Tuning an antibody against a TipAS domain

The target is a TipAS antibiotic-recognition domain-containing protein from Paenibacillaceae: MREQNEHLKQAYDFDLLESVQIDSEAMNEMASQAAVFMSEMGRALKAGVKHTDEHVFDAIRSHLAFLNQQGHSLSAADFALQTRFFLEDDFHLRMLEGQQTGLAYYLAAAADAYASS

The starting binder is an antibody Fv: VH: EVQLVESGGGLMRPGGSLKLSCAASGFTYKNAIMSWVRQTPEKRLEWVAYIDPPLGMIYYADTEKGRFTISRDNAKNTLYLQLSSLKIEDTAMYYCVRLDFVPRLKFYWGQGTSVTVSS VL: DIKMTQSPSSMYASLGERVTFTCKASQDIDGSVSWFQQRPGKSPKTLIYRASNLEDGVPSRFSGSGSGQDYSLTISSLEYEDMGVYFCLQLYTYLLTFGGGTKLELK

Backbone model:
């Protein structure tokens, strides 16, 4: 973990958000859609839906499309990288695990599979 | 090298509105939590609102009851806090605070901008 | 919400004294505590992160300890520049909360 410090810092520094003006209405819409997406992923996990299921992929696709419509430039590979960082960061890991046990790992696995499809 | 400079504070009457700005400079981590923390005249620190890009979420403290709105302009690397329906108890020094989590937890504090609400 | 209770609210200490600040969480927070120093007229500055890790550039006379609900910050030998207010912050939940602070004055 610590020996990867420079790699994580460099990877974490890549620009997940393009240079775009985001006003308060767009920020609130992004937060609402993020909450819906995380709830959908948590429900899929709780229901035993496989991380490669087409409904899981549809949810990821819709989430990325929404973010990109808001001016993000977030590829499937970028998203997979971001979800991997949730596993290394105990604050975010705890938030996802508190929402649904296993959610951080399920999300990372789903994001990786989606990026590979 | 990360610098956070707040501005936009001032003297307001109850019911008024004010928009605070935080200009960030230095190395840019787009995935950091960007937040507003206020310090009351009694020196208590209170977390007001933050944007958490890694989770794609925005959090507001319950004490704000929907009166405040956080936003940002990525092109200008600037965070905003819109204060509406101001109350005397909103009197505080407002700090912009950035939290980085990778490679480890690190805080960056601005110097603050003062908001005074009085009749 | 997780309450962070700091005691005492103020204290007086002499140069060279060992000084200990305490912070109690309303539930187990698994070491998710940071400590801050605020000198008069300045912004808060991080001293300790994750209960016991010394922030870069902070003198080694500062240390943090604790677990569960009970955390402390210690200055092994008080120096003149250490006057100010000391705060704890929990980062266990997304509703981040500060302790009420402890003011340290020279006497």
């Amino acid at each position: 973990m610590r020996e990867q410090n420079e790699h994580l810092k460099q990877a974490y520094d890549f620009d997940l958000l393009e240079s775009v003006q985001i006003d308060s209405e767009a920020m609130n819409e992004m937060a609402s859609q993020a909450a819906v997406f995380m709830s959908e992923m948590g429900r899929a996990l709780k229901a035993g839906v496989k991380h490669t299921d087409e409904h899981v992929f549809d949810a990821i696709r819709s989430h990325l499309a929404f973010l990109n419509q808001q001016g993000h430039s977030l590829s499937a590979a970028d998203f997979a990288l971001q979800t991997r960082f949730f596993l290394e960061d105990d604050f975010h890991l705890r938030m996802l695990e508190g929402q649904q046990t296993g959610l951080a790992y399920y999300l990372a696995a789903a994001a990786d599979a989606y990026a590979s499809s | 090298e990360v610098q956070l400079v707040e501005s936009g504070g001032g003297l307001m009457r109850p019911g008024g509105s004010l928009k605070l700005s935080c200009a960030a400079s230095g190395f840019t981590y787009k995935n950091a939590i960007m937040s507003w923390v206020r310090q009351t005249p009694e020196k208590r620190l209170e977390w007001v609102a933050y944007i958490d890009p890694p989770l794609g979420m925005i959090y507001y403290a319950d004490t704000e009851k929907g009166r405040f709105t956080i936003s940002r302009d990525n092109a200008k690397n600037t965070l905003y806090l819109q204060l509406s329906s101001l109350k005397i108890e909103d009197t505080a020094m407002y700090y912009c605070v950035r939290l980085d989590f990778v490679p480890r937890l690190k805080f960056y504090w601005g110097q603050g901008t003062s908001v005074t609400v009085s009749s | 919400d997780i309450k962070m209770t700091q005691s005492p609210s103020s204290m007086y200490a002499s140069l060279g004294e060992r000084v200990t600040f305490t912070c109690k969480a309303s539930q187990d927070i698994d070491g998710s505590v940071s400590w801050f120093q605020q000198r008069p007229g300045k912004s808060p500055k991080t001293l300790i992160y994750r209960a016991s890790n010394l922030e870069d550039g902070v003198p080694s006379r500062f240390s943090g300890s604790g677990s569960g609900q009970d955390y402390s910050l210690t200055i092994s030998s008080l120096e003149y520049e250490d006057m100010g207010v000391y705060f704890c912050l929990q980062l266990y939940t997304y509703l981040l909360t500060f302790g009420g602070g402890t003011k340290l004055e020279l006497k």

The site is mostly helical, with hydrophobic M27, F85, F86, F91 and M95 alongside polar Q82, D90, H92 and R94. Antibody residues are marked heavy or light and numbered sequentially along each chain; unmarked residues are the target's. All structures and outcomes here are computed, not measured in a lab.

What does heavy Y29->V/L55->F/G56->E do? Heavy L55 in CDR-H2 nestles against F86, H92, M95 and L96, heavy G56 grazes the M30 helix, and heavy Y29 has no steady contact.

Prediction: This is expected to hurt. The pose shifts, heavy F55 trades H92, M95 and L96 for neighbours including M38, and heavy E56 hydrogen-bonds to H72. The ring may be too bulky for leucine's spot.

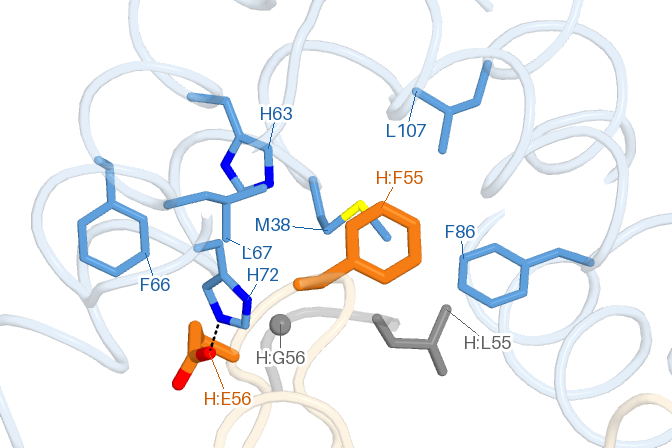
Heavy L55->F/G56->E near F86 and H72, with the old binder overlaid on the new pose; old side chains are gray, new ones orange and target residues blue. In every panel, a dashed line is a polar contact in that particular model; the text counts only contacts that most of the models share.

What about heavy L55->K with light Y92->F/L96->V? In CDR-L3, light Y92 lies along R94 and bonds to it through the backbone, while light L96 touches F91.

Prediction: The variant is expected to hurt badly, and no reliable pose emerges. A charge in heavy L55's greasy surroundings is a plausible cause.

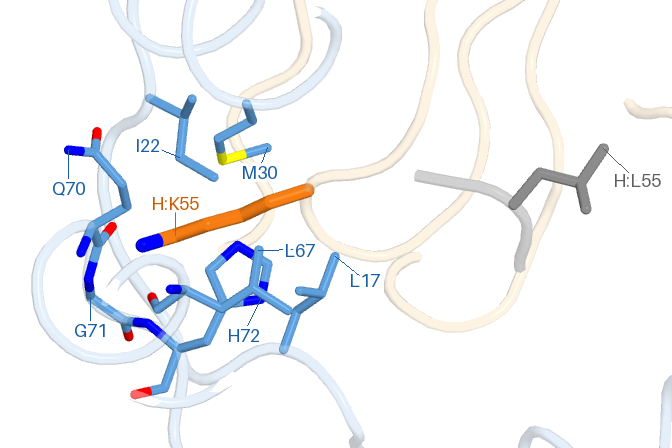
Heavy L55->K overlaid on the earlier pose, with M30, L67 and H72.

How does heavy T28->I/Y50->M with light T93->S fare? Heavy Y50 and light T93 only brush F91, and heavy T28 has no steady partner.

Prediction: These are expected to hurt. Heavy M50 and light Y94 settle against F91 while heavy I33 loses it, an exchange that doesn't clearly explain the decline.

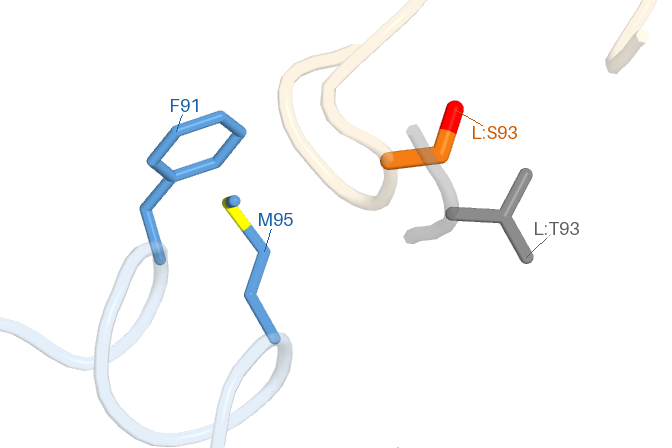
Light T93->S beside F91 and M95.

What happens with heavy I58->A/F101->N/V102->I? Heavy I58 rests on M27 and A31. In CDR-H3, heavy F101 meets D89, F91 and H92, and heavy V102 has no steady contact.

Prediction: A large setback is expected, with the pose uncertain. Removing hydrophobic bulk from two loops probably costs too much.

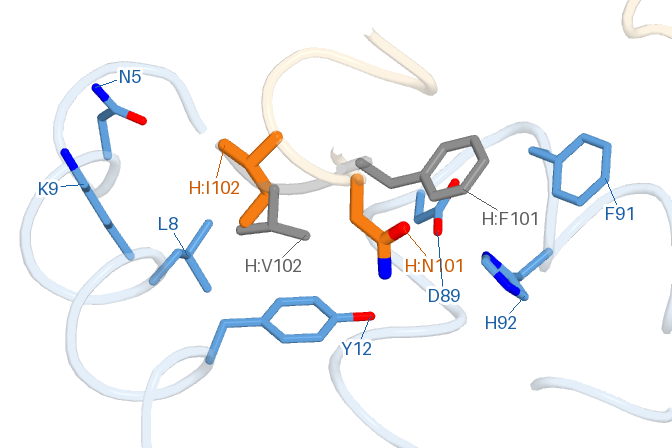
Heavy F101->N/V102->I overlaid on the earlier pose, with D89, F91 and H92.

And heavy I58->P/V102->P with light Y94->T? This changes the same heavy positions 58 and 102, plus a tyrosine that leans on M95.

Prediction: This too is expected to hurt greatly, leaving no trustworthy pose. The prolines may distort their loops.

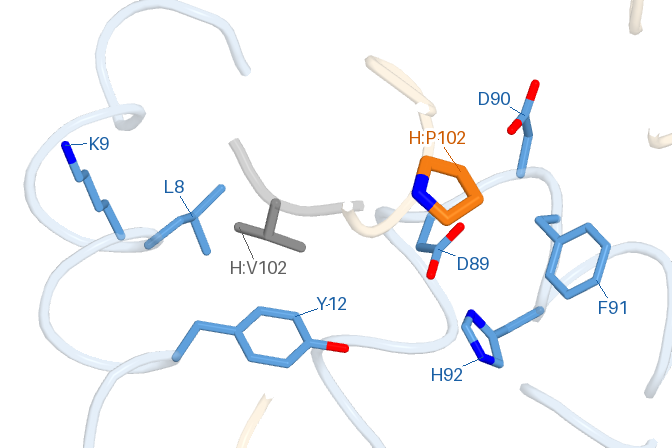
Heavy V102->P overlaid on the earlier pose, with D89, D90 and F91.

What comes of heavy N31->Y/P53->L/P54->A? Heavy N31 in CDR-H1 and heavy P53 skim Q82, and heavy P54 touches F86.

Prediction: The set is expected to help and becomes the best design so far. Heavy Y31, A54 and F101 all reach F85, and the heavy A54 backbone hydrogen-bonds to Q82. Covering the F85 ring likely contributes.

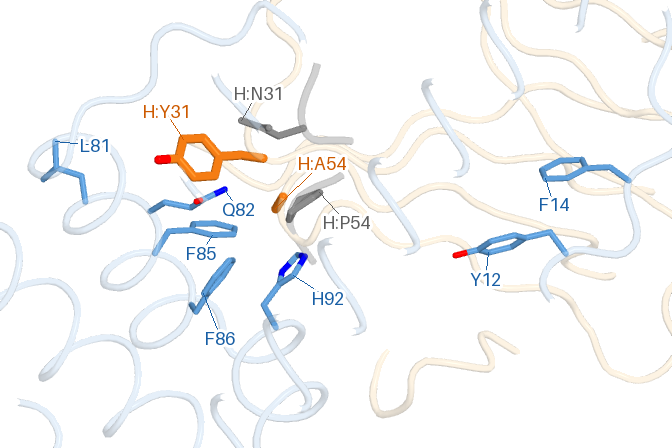
Heavy N31->Y/P54->A with Q82, F85 and F86.

Where does heavy Y31->A/L55->Q/M57->L lead? Heavy Y31 covers F85, heavy L55 holds its hydrophobic patch, and heavy M57 touches A34 and M38.

Prediction: It is expected to hurt considerably. Heavy A31 hardly reaches F85, heavy Q55 loses M95 and L96, and heavy L57 loses M38. Thinner nonpolar packing is the likely cost.

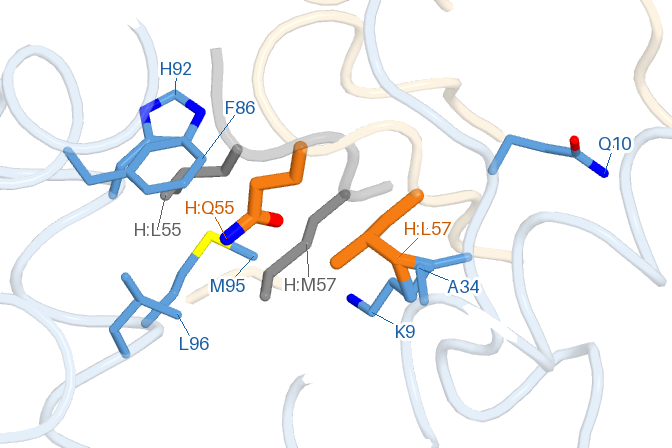
Heavy L55->Q/M57->L with A34, F86 and H92.

How about heavy M34->E with light T93->S/Y94->E? Light Y94 leans on M95, light T93 brushes F91, and heavy M34 has no steady target contact.

Prediction: These are expected to help, and they carry forward. Light E94 only grazes F91 and M95, and heavy L55 slips off L96, so the contacts leave the gain unexplained.

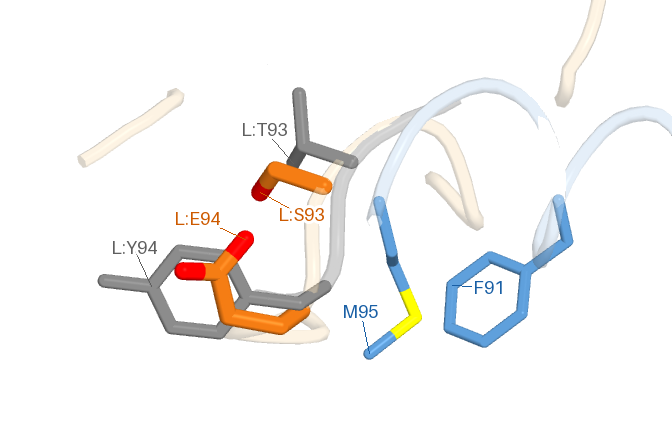
Light T93->S/Y94->E beside F91 and M95.

What follows from heavy Y31->K/F101->I with light L91->V? Heavy Y31 touches Q82 and F85, and heavy F101 spans F85, D89, F91 and H92. Light L91 touches F91, with a backbone bond to R94.

Prediction: The change is expected to hurt sharply. Heavy I101 keeps only D89, heavy K31 keeps F85, and light V91 loses F91. Isoleucine apparently cannot replace a broad ring.

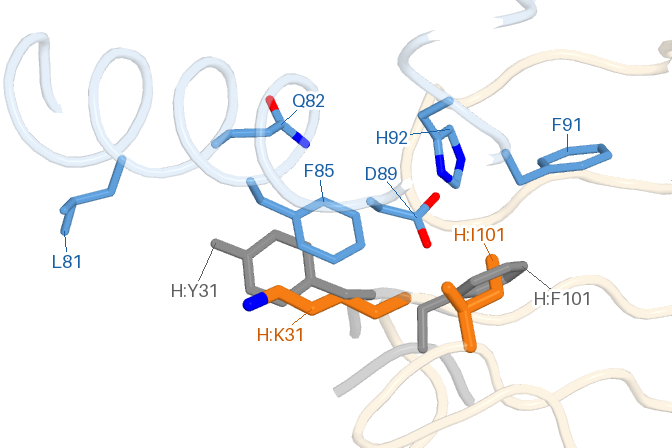
Heavy Y31->K/F101->I with F85, D89 and F91.

What if light L91->V comes with heavy K30->L/L55->Y instead? Heavy K30 skims L74, and heavy L55 sits against F86, H92 and M95.

Prediction: This is expected to hurt a lot. Light V91 keeps its contacts this time. Heavy Y55 gains M38, L96 and a hydrogen bond to Q99 but leaves H92, again suggesting that a ring fits awkwardly here.

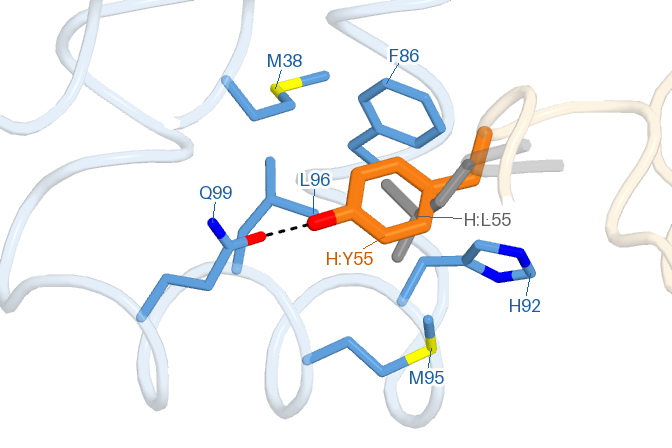
Heavy L55->Y with M38, F86 and Q99.

What about heavy L53->I/A54->P/G56->P with light S93->T? Heavy A54 engages Q82 and F85, heavy G56 and light S93 merely graze the target, and heavy L53 has no steady contact.

Prediction: Little difference is expected, so the best design so far stays. Heavy P54 keeps the Q82 bond, which therefore doesn't require alanine. Heavy P56 reaches M30, A34 and L67, perhaps offset by heavy M57 leaving A34.

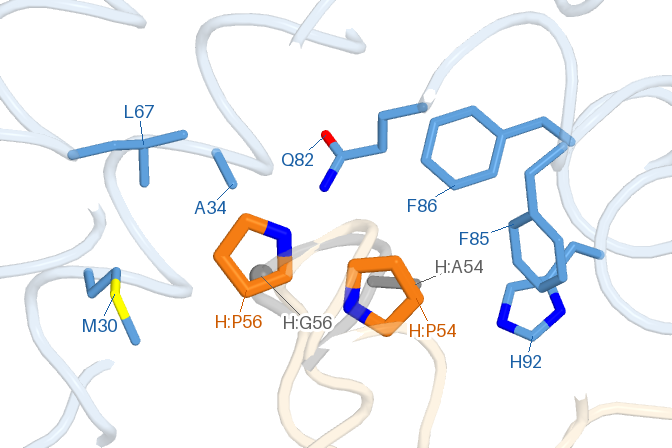
Heavy A54->P/G56->P near A34, L67 and Q82, with the old binder overlaid on the new pose.

How does heavy Y31->I with light L91->I/Y92->Q do? Heavy Y31 lies on Q82 and F85, light L91 touches F91, and both light residues make backbone bonds to R94.

Prediction: It is expected to hurt heavily. Heavy I31 adds F86 and H92, and light Q92 adds a hydrogen bond to R94. But heavy A54 loses Q82 and F85, and light I91 loses F91, which may matter more.

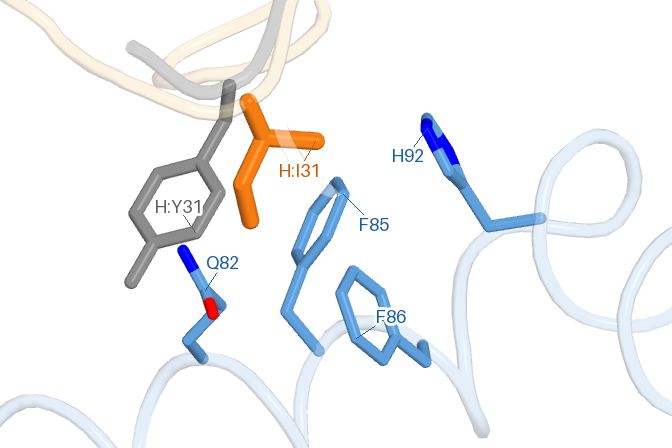
Heavy Y31->I near Q82, F85 and F86, with the old binder overlaid on the new pose.

What does heavy I33->M/G56->L/M57->S with light S32->A bring? Heavy I33 touches F91, heavy G56 skims the M30 helix, heavy M57 meets A34 and M38, and light S32 hydrogen-bonds to R94.

Prediction: The combination is expected to help and is kept. Heavy M33 retains F91 and heavy L56 reaches L67, while heavy S57 and light A32 give up their firm contacts. The leucine may contribute, though the glutamate and proline variants also reached L67 without a gain.

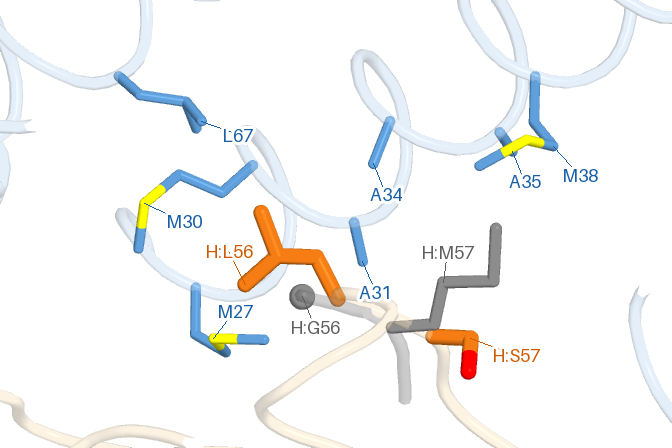
Heavy G56->L/M57->S with A34, M38 and L67.

And light Y92->R/S93->A/E94->F? Light Y92 holds R94, light S93 brushes F91 and M95, and light E94 now rests on M95.

Prediction: These are expected to hurt. Light F94 keeps M95, but light R92 loses the backbone bond and brings a positive charge beside R94, probably causing repulsion.

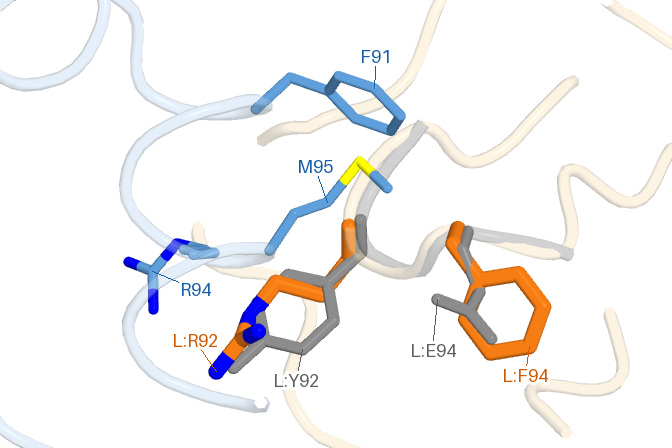
Light Y92->R/E94->F near R94 and M95, with the old binder overlaid on the new pose.

What about heavy Y29->N/F107->Y with light L96->P? Neither heavy residue contacts the target steadily, and light L96 now just grazes F91.

Prediction: This is expected to help, giving a new best design so far. None of the new residues makes a steady contact, though heavy I58 gains N28. Any effect may be indirect, through loop shape.

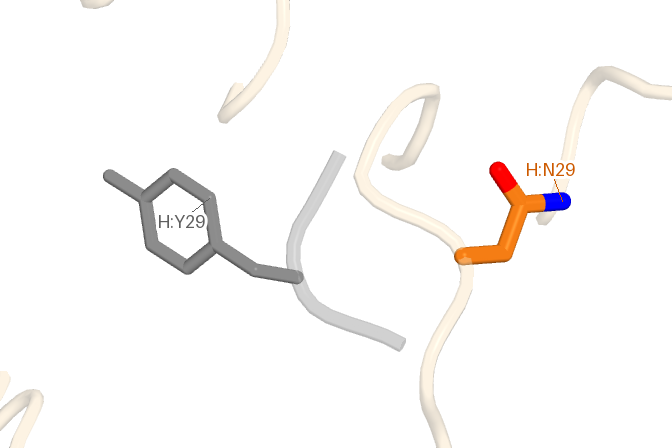
Heavy Y29->N, with the old binder overlaid on the new pose and no target residue close enough to draw.

What happens with heavy I58->F/F101->L and light R50->F? Heavy I58 touches N28 and A31, heavy F101 spans F85, D89, F91 and H92, and light R50 in CDR-L2 forms a salt bridge with D90.

Prediction: It is expected to hurt severely. Heavy F58 touches M27 and A31, but heavy L101 keeps only F85 and the salt bridge disappears. Both losses probably count.

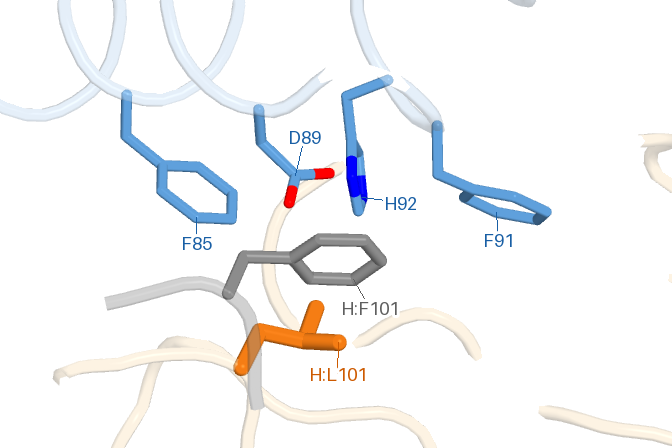
Heavy F101->L with F85, D89, F91 and H92.

The best design overall is the one completed by heavy Y29->N/F107->Y and light L96->P. It is predicted to be far better than the start, with a confidently modelled interface: VH: EVQLVESGGGLMRPGGSLKLSCAASGFTNKYAMESWVRQTPEKRLEWVAYIDLALLSIYYADTEKGRFTISRDNAKNTLYLQLSSLKIEDTAMYYCVRLDFVPRLKYYWGQGTSVTVSS VL: DIKMTQSPSSMYASLGERVTFTCKASQDIDGAVSWFQQRPGKSPKTLIYRASNLEDGVPSRFSGSGSGQDYSLTISSLEYEDMGVYFCLQLYSELPTFGGGTKLELK

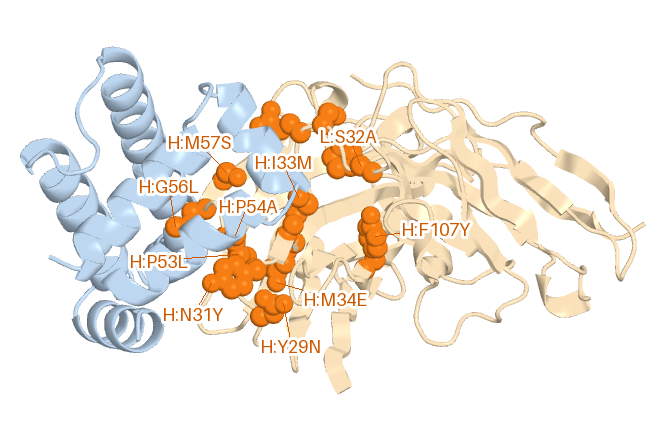
The final complex, with the target pale blue, the binder pale orange and side chains that differ from the start as orange spheres.

So what does this target want? Mutations always came in groups, so each preference is an inference. The predictions favor aromatic rings at heavy Y31, over Q82 and F85, and at heavy F101, across F85, D89, F91 and H92. They favor branched aliphatic side chains at heavy L55 against F86 and L96, heavy I58 against A31, and light L91 against F91. The best design also has a compact residue at heavy 54 and nonpolar ones at heavy 33 and 56.

The polar contacts to preserve are heavy D52 with H92, light R50 with D90, and the backbone bonds from heavy 54 to Q82 and from light L91 and Y92 to R94. The predictions argue against rings or polar groups at heavy 55, smaller side chains at heavy 31 or 101, and positive charge beside R94.